Side-chain changes in a nanobody against an Azospirillum lipocalin-like protein

A tryptophan is the most distinctive residue of this site on the lipocalin-like domain-containing protein from Azospirillum. It lies in a strand, in a patch that also includes a phenylalanine, methionines, a glutamate and a lysine. The binder is a nanobody (VHH), and each step compares one variant with the best design so far. However plausible they look, all the structures and binding effects here are computed rather than measured.

Target sequence: MPLRQEMETDRFEATAEDGSTHAVVETTSFIQMVTFRGPAGWVPESKSYRLDGGEPVEPTPDGGFRIAASGLSLRRIG

Starting nanobody: EVQLVESGGGLVQPGGSLTLSCAASGFTFSSYGMAWYRQAPGKKRELVAGISPDGITYYMDSVKGRFTISRDNAKNSVYLQMNSLRAEDTAVYYCAAWESRPTFSWYWGQGTLVTVSS

Predicted starting complex, target first:
């Protein structure tokens, strides 16, 4: 079984379409590359996004984001 | 400006082969890890294969033995040789670059479509 590790890889502010402001956290899951000589680095497997409070956020095809539960659109500030 | 440009996608019959290429510019290619991801319609993007700056490879079980990732640092390019293709391999394939250090940056290409169909 490959070892996996998750880490925060980005954090940014976003404005929802209702005018509210949210902090969005990007988390990346990594898989450890292993050779017969031992560990040899990491490859990123997947990214996930959530509000700082934990609510899931989904990236949208246009480069924006959406709060999964409410469907509210988010746009990154800056 | 970082650019990753994928090519080589197309329509192929089951059991066939394709070679995907990714040309990179705008960063020190030899210091970055490279990987291929794919996204089928209605599915999450998934890792296919990765290669470290010094050539260490990783493959997801679903493609191990069928796909080969390689890089040519002199040409700033990464490749994915896909053999024994199956319908389940149908997806848009994306090239990506990442730093292997704790400070992590991802760069993505626009994707190239691979369709495996009878």
């Amino acid at each position: 079984m490959p070892l996996r590790q998750e880490m925060e890889t980005d954090r940014f502010e976003a404005t929802a379409e209702d005018g509210s402001t949210h902090a969005v956290v990007e988390t990346t899951s990594f898989i450890q590359m292993v050779t017969f000589r031992g560990p040899a680095g990491w490859v990123p497997e997947s990214k996930s996004y959530r509000l700082d409070g934990g609510e899931p956020v989904e990236p949208t095809p246009d480069g924006g984001f959406r709060i999964a539960a409410s469907g509210l659109s988010l746009r990154r500030i800056g | 400006e970082v650019q990753l440009v994928e090519s080589g996608g197309g329509l192929v019959q089951p059991g066939g082969s394709l070679t995907l290429s990714c040309a990179a510019s705008g960063f020190t290619f030899s210091s970055y890890g490279m990987a291929w991801y794919r996204q089928a319609p209605g599915k999450k993007r998934e890792l296919v294969a990765g290669i470290s700056p010094d050539g260490i490879t990783y493959y997801m079980d679903s493609v191990k033995g069928r796909f080969t990732i390689s890089r040519d640092n002199a040409k700033n390019s990464v490749y994915l040789q896909m053999n024994s293709l199956r319908a389940e391999d149908t997806a848009v394939y994306y090239c990506a670059a990442w730093e292997s250090r704790p400070t992590f940056s991802w760069y993505w290409g626009q994707g190239t479509l691979v369709t495996v169909s009878s």

Numbering is sequential along each chain and follows no antibody scheme. In the starting model, the binder's framework residue Tyr37 hydrogen-bonds to the backbone of target Pro44, and its Leu47 rests against target Val43 and Glu45. From CDR2, Ile56 and Tyr58 cover the area around target Met33. From CDR3, Trp98 hydrogen-bonds to the backbone of the target's tryptophan, Trp42, while Phe104 meets target Thr9 and Phe30, and Trp106 lies against target Thr28, Pro44 and Lys47.

Summary for p.Ser100Phe, in CDR3: a large predicted improvement. The serine has no lasting contact with the target, whereas the phenylalanine settles against target Phe30. Binder Tyr37 also picks up a contact with target Glu45. The likely reason for the gain is that an aromatic ring can reach and cover a hydrophobic surface that a short, polar side chain leaves open. The change is carried forward.

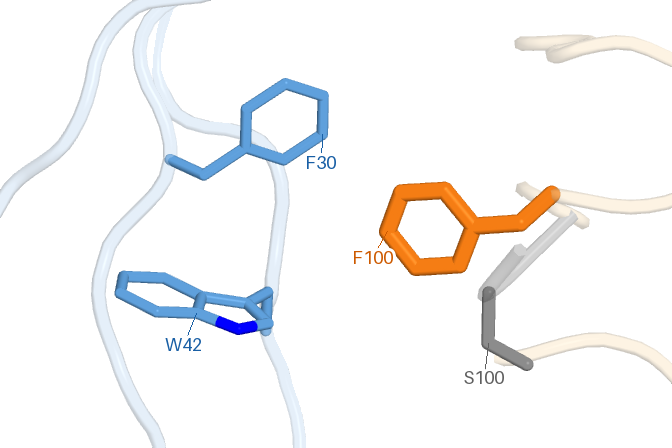
The p.Ser100Phe change beside target Phe30 and Trp42, with the old side chain in gray, the new one in orange and target residues in blue. Dashes in these pictures mark polar contacts in a single prediction; the text goes by what most predictions agree on, which may be fewer bonds.

Seemingly, the p.Thr103Arg variant has about the same predicted affinity as the best design so far. Neither threonine nor arginine at this CDR3 position stays in touch with the target, so the added length and positive charge appear to have nothing to act on. Thr103 stays.

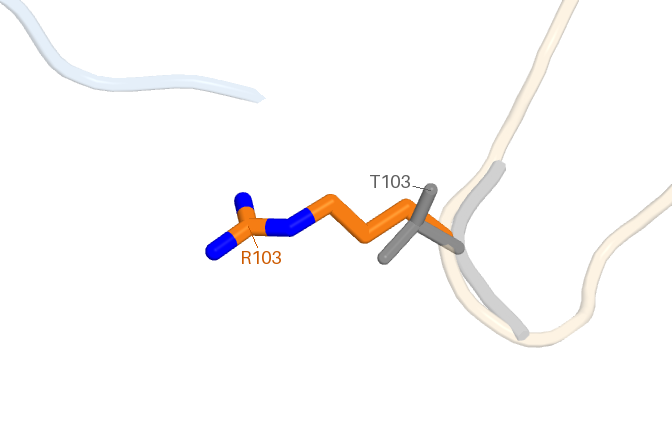
The p.Thr103Arg change, with no target residue near enough to be drawn.

If p.Ile56Met is introduced into CDR2, binding is expected to weaken. Isoleucine touches target Met33, Thr35 and Ala40, and methionine keeps Thr35 and Ala40 but loses Met33. Both side chains are hydrophobic, so shape is the probable difference: the branched isoleucine fills space near the backbone that a flexible, unbranched chain may leave empty. Ile56 is retained.

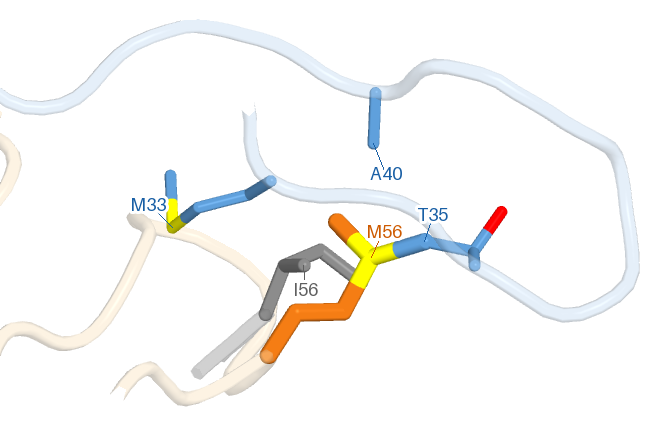
The p.Ile56Met change among target Met33, Thr35 and Ala40.

Summary for p.Trp98Asn, in CDR3: a large setback in predicted binding. The tryptophan hydrogen-bonds to the backbone of target Trp42 and lies across target Val43 and Pro44. With asparagine, the binder cannot be placed reliably on the target, so there are no new contacts to interpret. Asparagine can donate a hydrogen bond too, but it presumably lacks the reach and broad nonpolar face needed here. Trp98 stays.

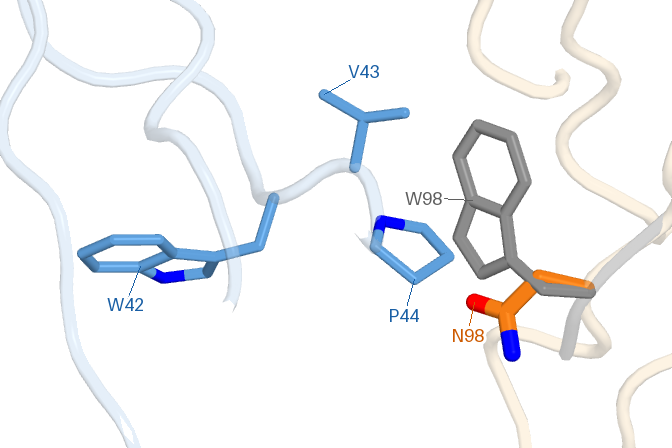
The p.Trp98Asn variant laid onto the earlier design's pose, with target Trp42, Val43 and Pro44.

The modelled affinity of the p.Trp106Val variant appears far lower than that of the best design so far. In that design, this CDR3 tryptophan spans target Thr28 and the stretch from Pro44 to Lys47. The valine variant yields no trustworthy bound arrangement. A reasonable inference is that a short, branched side chain cannot reach far enough toward that stretch, and the change is dropped.

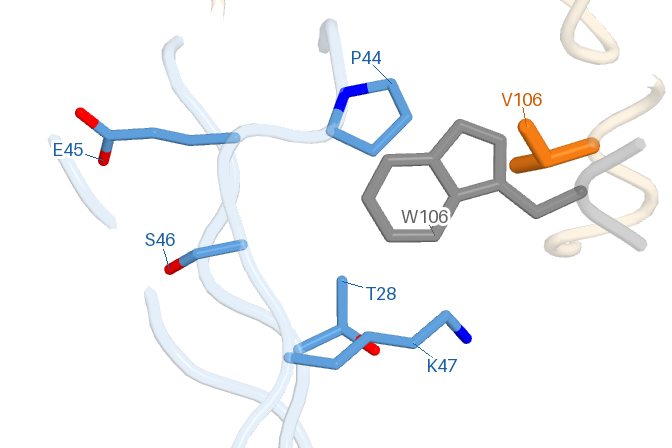
The p.Trp106Val change with target Thr28, Pro44, Glu45, Ser46 and Lys47.

If p.Trp106Arg goes in instead, binding is predicted to weaken. Of the tryptophan's partners on the target, arginine rests only against Pro44, and it brings its positive charge close to Lys47. It has length, but repulsion between like charges probably counts against it. This change is also set aside.

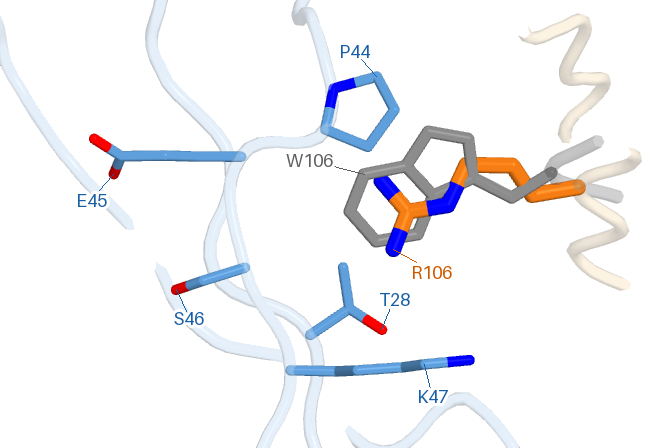
The p.Trp106Arg change near target Thr28 and the stretch from Pro44 to Lys47.

Summary for p.Trp106His: a predicted improvement. Histidine stays against target Pro44 and Lys47 and adds a hydrogen bond to the lysine, while giving up target Thr28, Glu45 and Ser46. Elsewhere, binder Tyr37 loses target Glu45, and binder Phe104 loses target Thr28. The design thus fares better while touching less. The smaller ring may sit more comfortably beside the lysine, though this step cannot separate fit from hydrogen bonding. His106 joins Phe100 in the best design so far.

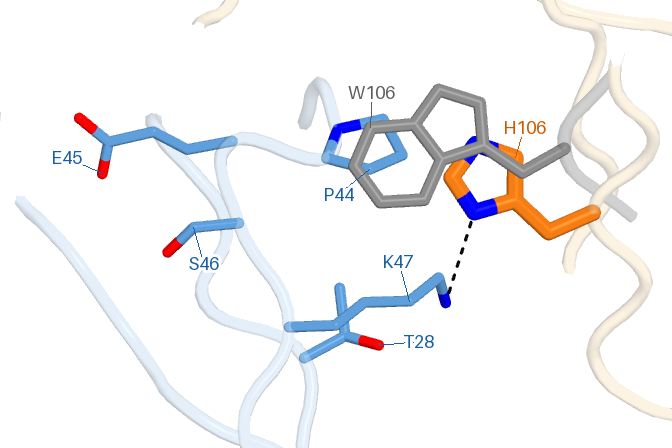
The p.Trp106His change with target Pro44, Lys47 and their neighbours.

Seemingly, the p.Ser52Asn variant matches the best design so far in computed affinity. Both residues at this CDR2 position touch target Met33, and asparagine adds a hydrogen bond to the backbone of target Ala40. Polar groups must give up water to bond with each other, which may be why the new bond brings no clear gain. Ser52 is kept.

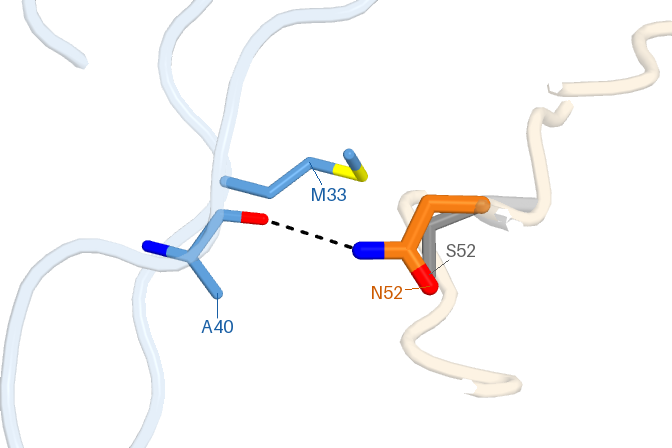
The p.Ser52Asn change next to target Met33 and Ala40.

If p.Phe104Leu is made in CDR3, binding is expected to weaken. The phenylalanine contacts target Met7, Thr9 and Phe30, and leucine keeps Thr9 and Phe30 while trading Met7 for Thr28. In addition, binder Phe100 loses its hold on target Phe30 and Trp42. This suggests that the ring at 104 helps position the ring at 100, a job that hydrophobicity alone does not seem to do. Phe104 remains.

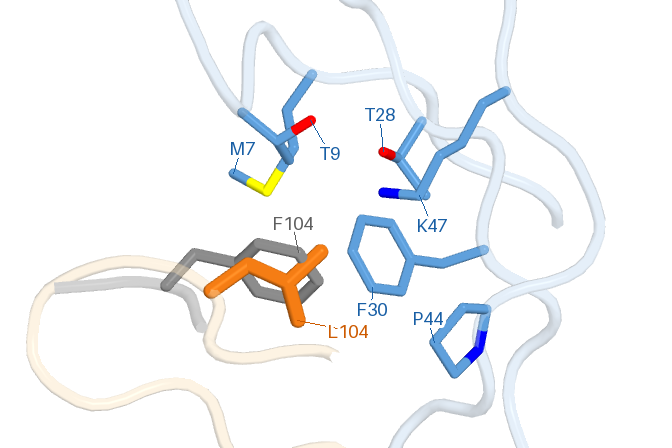
The p.Phe104Leu change with target Met7, Thr9, Thr28, Phe30, Pro44 and Lys47.

Summary for p.Glu99Thr, in CDR3: an improvement in predicted binding. Neither residue makes a persistent contact with the target, so the contacts do not explain the result. Position 99 lies between binder Trp98 and Phe100, and losing a charge or adding a branched side chain might favor a useful loop shape, but that is conjecture. Thr99 is carried forward with Phe100 and His106.

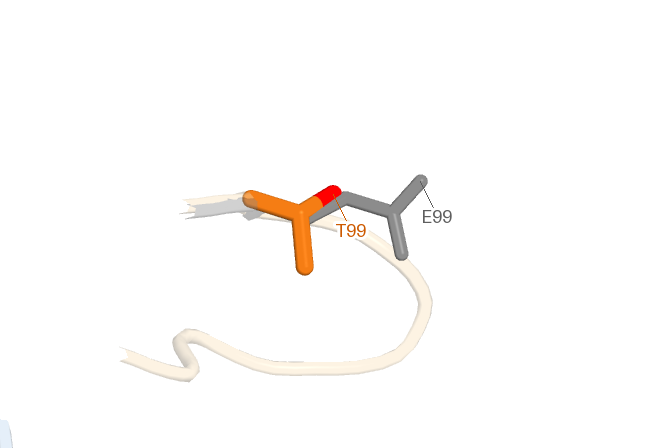
The p.Glu99Thr change, with no target residue within drawing distance.

The p.His106Phe variant seems to have about the same predicted affinity as the best design so far. Phenylalanine lies against target Pro44 and Lys47 as histidine does, but cannot form the hydrogen bond to the lysine. That bond therefore looks dispensable when a ring of similar size takes the same place. His106 stays.

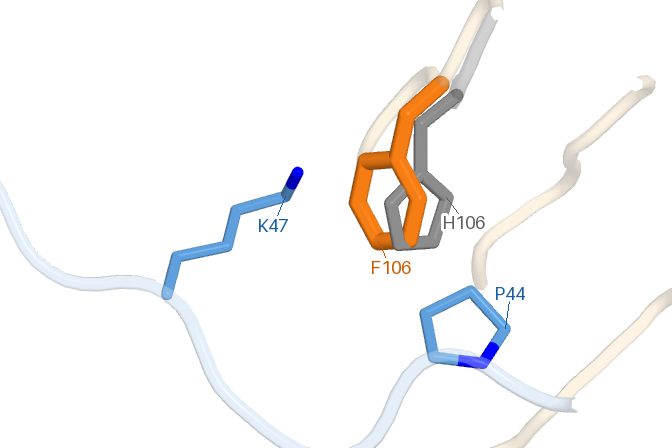
The p.His106Phe change beside target Pro44 and Lys47.

If p.His106Trp puts the starting residue back, binding is predicted to weaken. Tryptophan again spreads over target Thr28 and Pro44 through Lys47, without the hydrogen bond. Binder Tyr37 regains target Glu45, and binder Phe104 regains target Thr28. Since phenylalanine also lacks the bond and does as well as histidine, the bulk of tryptophan is the likelier drawback. The design keeps His106.

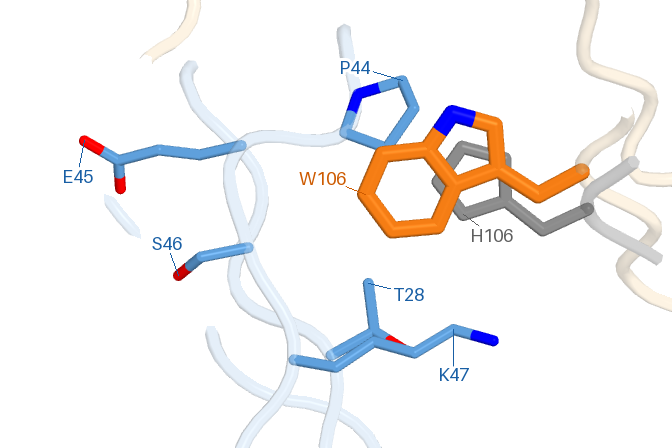
The p.His106Trp change with target Thr28, Pro44, Glu45, Ser46 and Lys47.

Summary for p.Phe104His: a large predicted setback. In the best design so far, the phenylalanine nestles against target Thr9, Phe30 and Pro44, whereas the histidine variant gives no dependable model of the complex. Histidine is flat and aromatic but also smaller and more polar, which probably suits this largely nonpolar spot poorly. Together with the leucine result, this points to a need for both ring shape and hydrophobicity. Phe104 is retained.

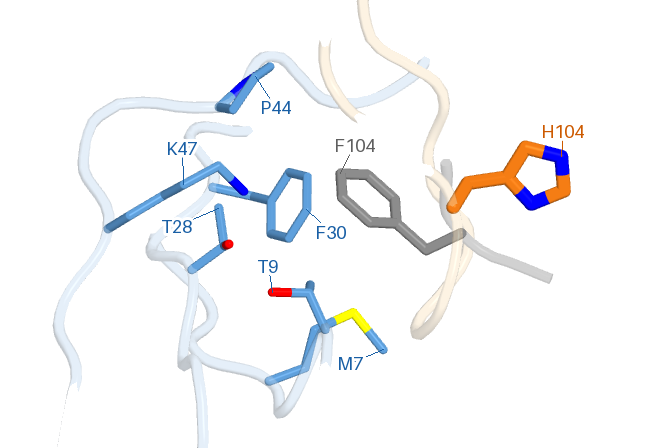
The p.Phe104His change among target residues including Thr9, Phe30 and Pro44.

Seemingly, the p.Phe100Val variant has lower computed affinity than the best design so far. Phenylalanine reaches target Phe30 and Trp42, while valine makes no sustained contact with the target. Although hydrophobic, valine is apparently too short to meet those rings. Phe100 stays.

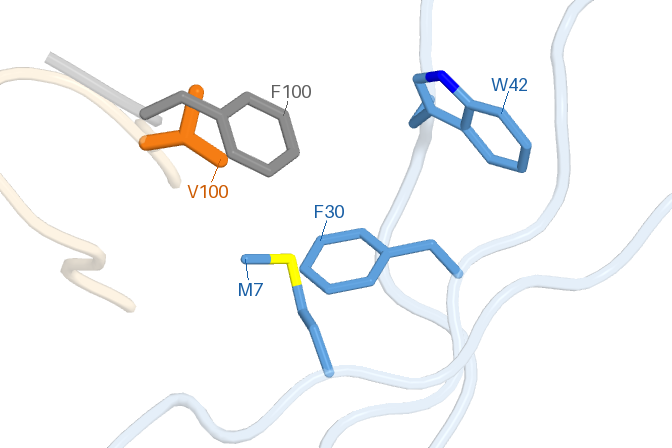
The p.Phe100Val change near target Met7, Phe30 and Trp42.

If p.Phe100Pro is introduced, binding is expected to weaken sharply. Proline likewise loses target Phe30 and Trp42, and a contact gained between binder Trp98 and target Trp42 does not make up for it. Because valine loses the same partners at less cost, the extra penalty may come from proline restricting the CDR3 backbone. The change is not kept.

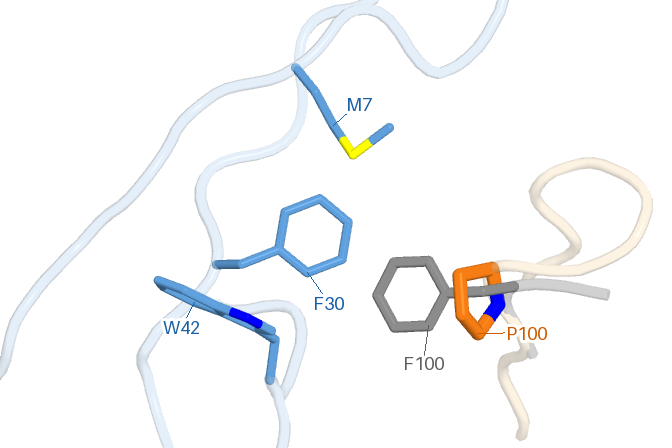
The p.Phe100Pro change with target Met7, Phe30 and Trp42.

Summary for p.His106Glu: a neutral change in predicted binding. Histidine's packing against target Pro44 and Lys47, along with its hydrogen bond, gives way to a salt bridge with Lys47. Charge attraction seems to compensate for the missing ring, which agrees with the poor showing of the positively charged arginine. His106 remains in place.

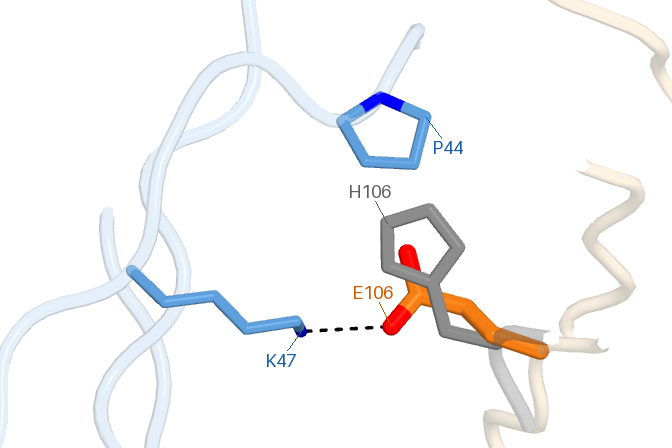
The p.His106Glu change beside target Pro44 and Lys47.

The predicted affinity of the p.Ile56Lys variant appears lower than that of the best design so far. Like methionine, lysine keeps target Thr35 and Ala40 but loses Met33. A neutral and a charged side chain show the same loss, so their long, unbranched shape is a simpler explanation than charge. Ile56 stays.

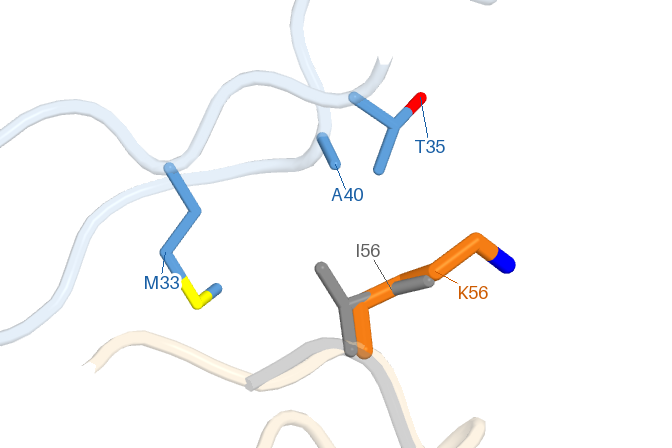
The p.Ile56Lys change among target Met33, Thr35 and Ala40.

The best design overall combines p.Glu99Thr, p.Ser100Phe and p.Trp106His, all in CDR3. It is predicted to bind far better than the starting nanobody, and its interface is modelled with confidence.

Final nanobody: EVQLVESGGGLVQPGGSLTLSCAASGFTFSSYGMAWYRQAPGKKRELVAGISPDGITYYMDSVKGRFTISRDNAKNSVYLQMNSLRAEDTAVYYCAAWTFRPTFSHYWGQGTLVTVSS

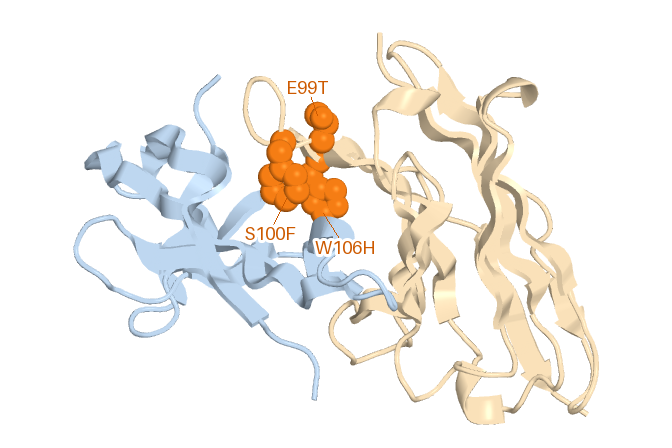
The whole final complex, with the target in pale blue, the binder in pale orange and the side chains that differ from the start as orange spheres.

Against this target, the predictions favor an aromatic core in the binder's CDR3. That means tryptophan at 98 to bond with the backbone of target Trp42 and cover Val43 and Pro44, phenylalanine at 100 to reach target Phe30 and Trp42, and phenylalanine at 104 against target Thr9, Phe30 and Pro44. In CDR2 they favor the branched isoleucine at 56, which keeps contact with target Met33. Binder Tyr37, Leu47 and Tyr58 complete the modelled interface, though no step tests them.

At binder position 106, the predictions favor a medium-sized partner for target Lys47, with histidine, phenylalanine and glutamate doing about equally well. Threonine is preferred to glutamate at 99 for reasons the contacts do not reveal, and the changes tried at 52 and 103 make little difference. The choices predicted to hurt are a long, unbranched chain at 56, asparagine at 98, a short side chain or proline at 100, leucine or histidine at 104, and a short, positively charged or very bulky residue at 106.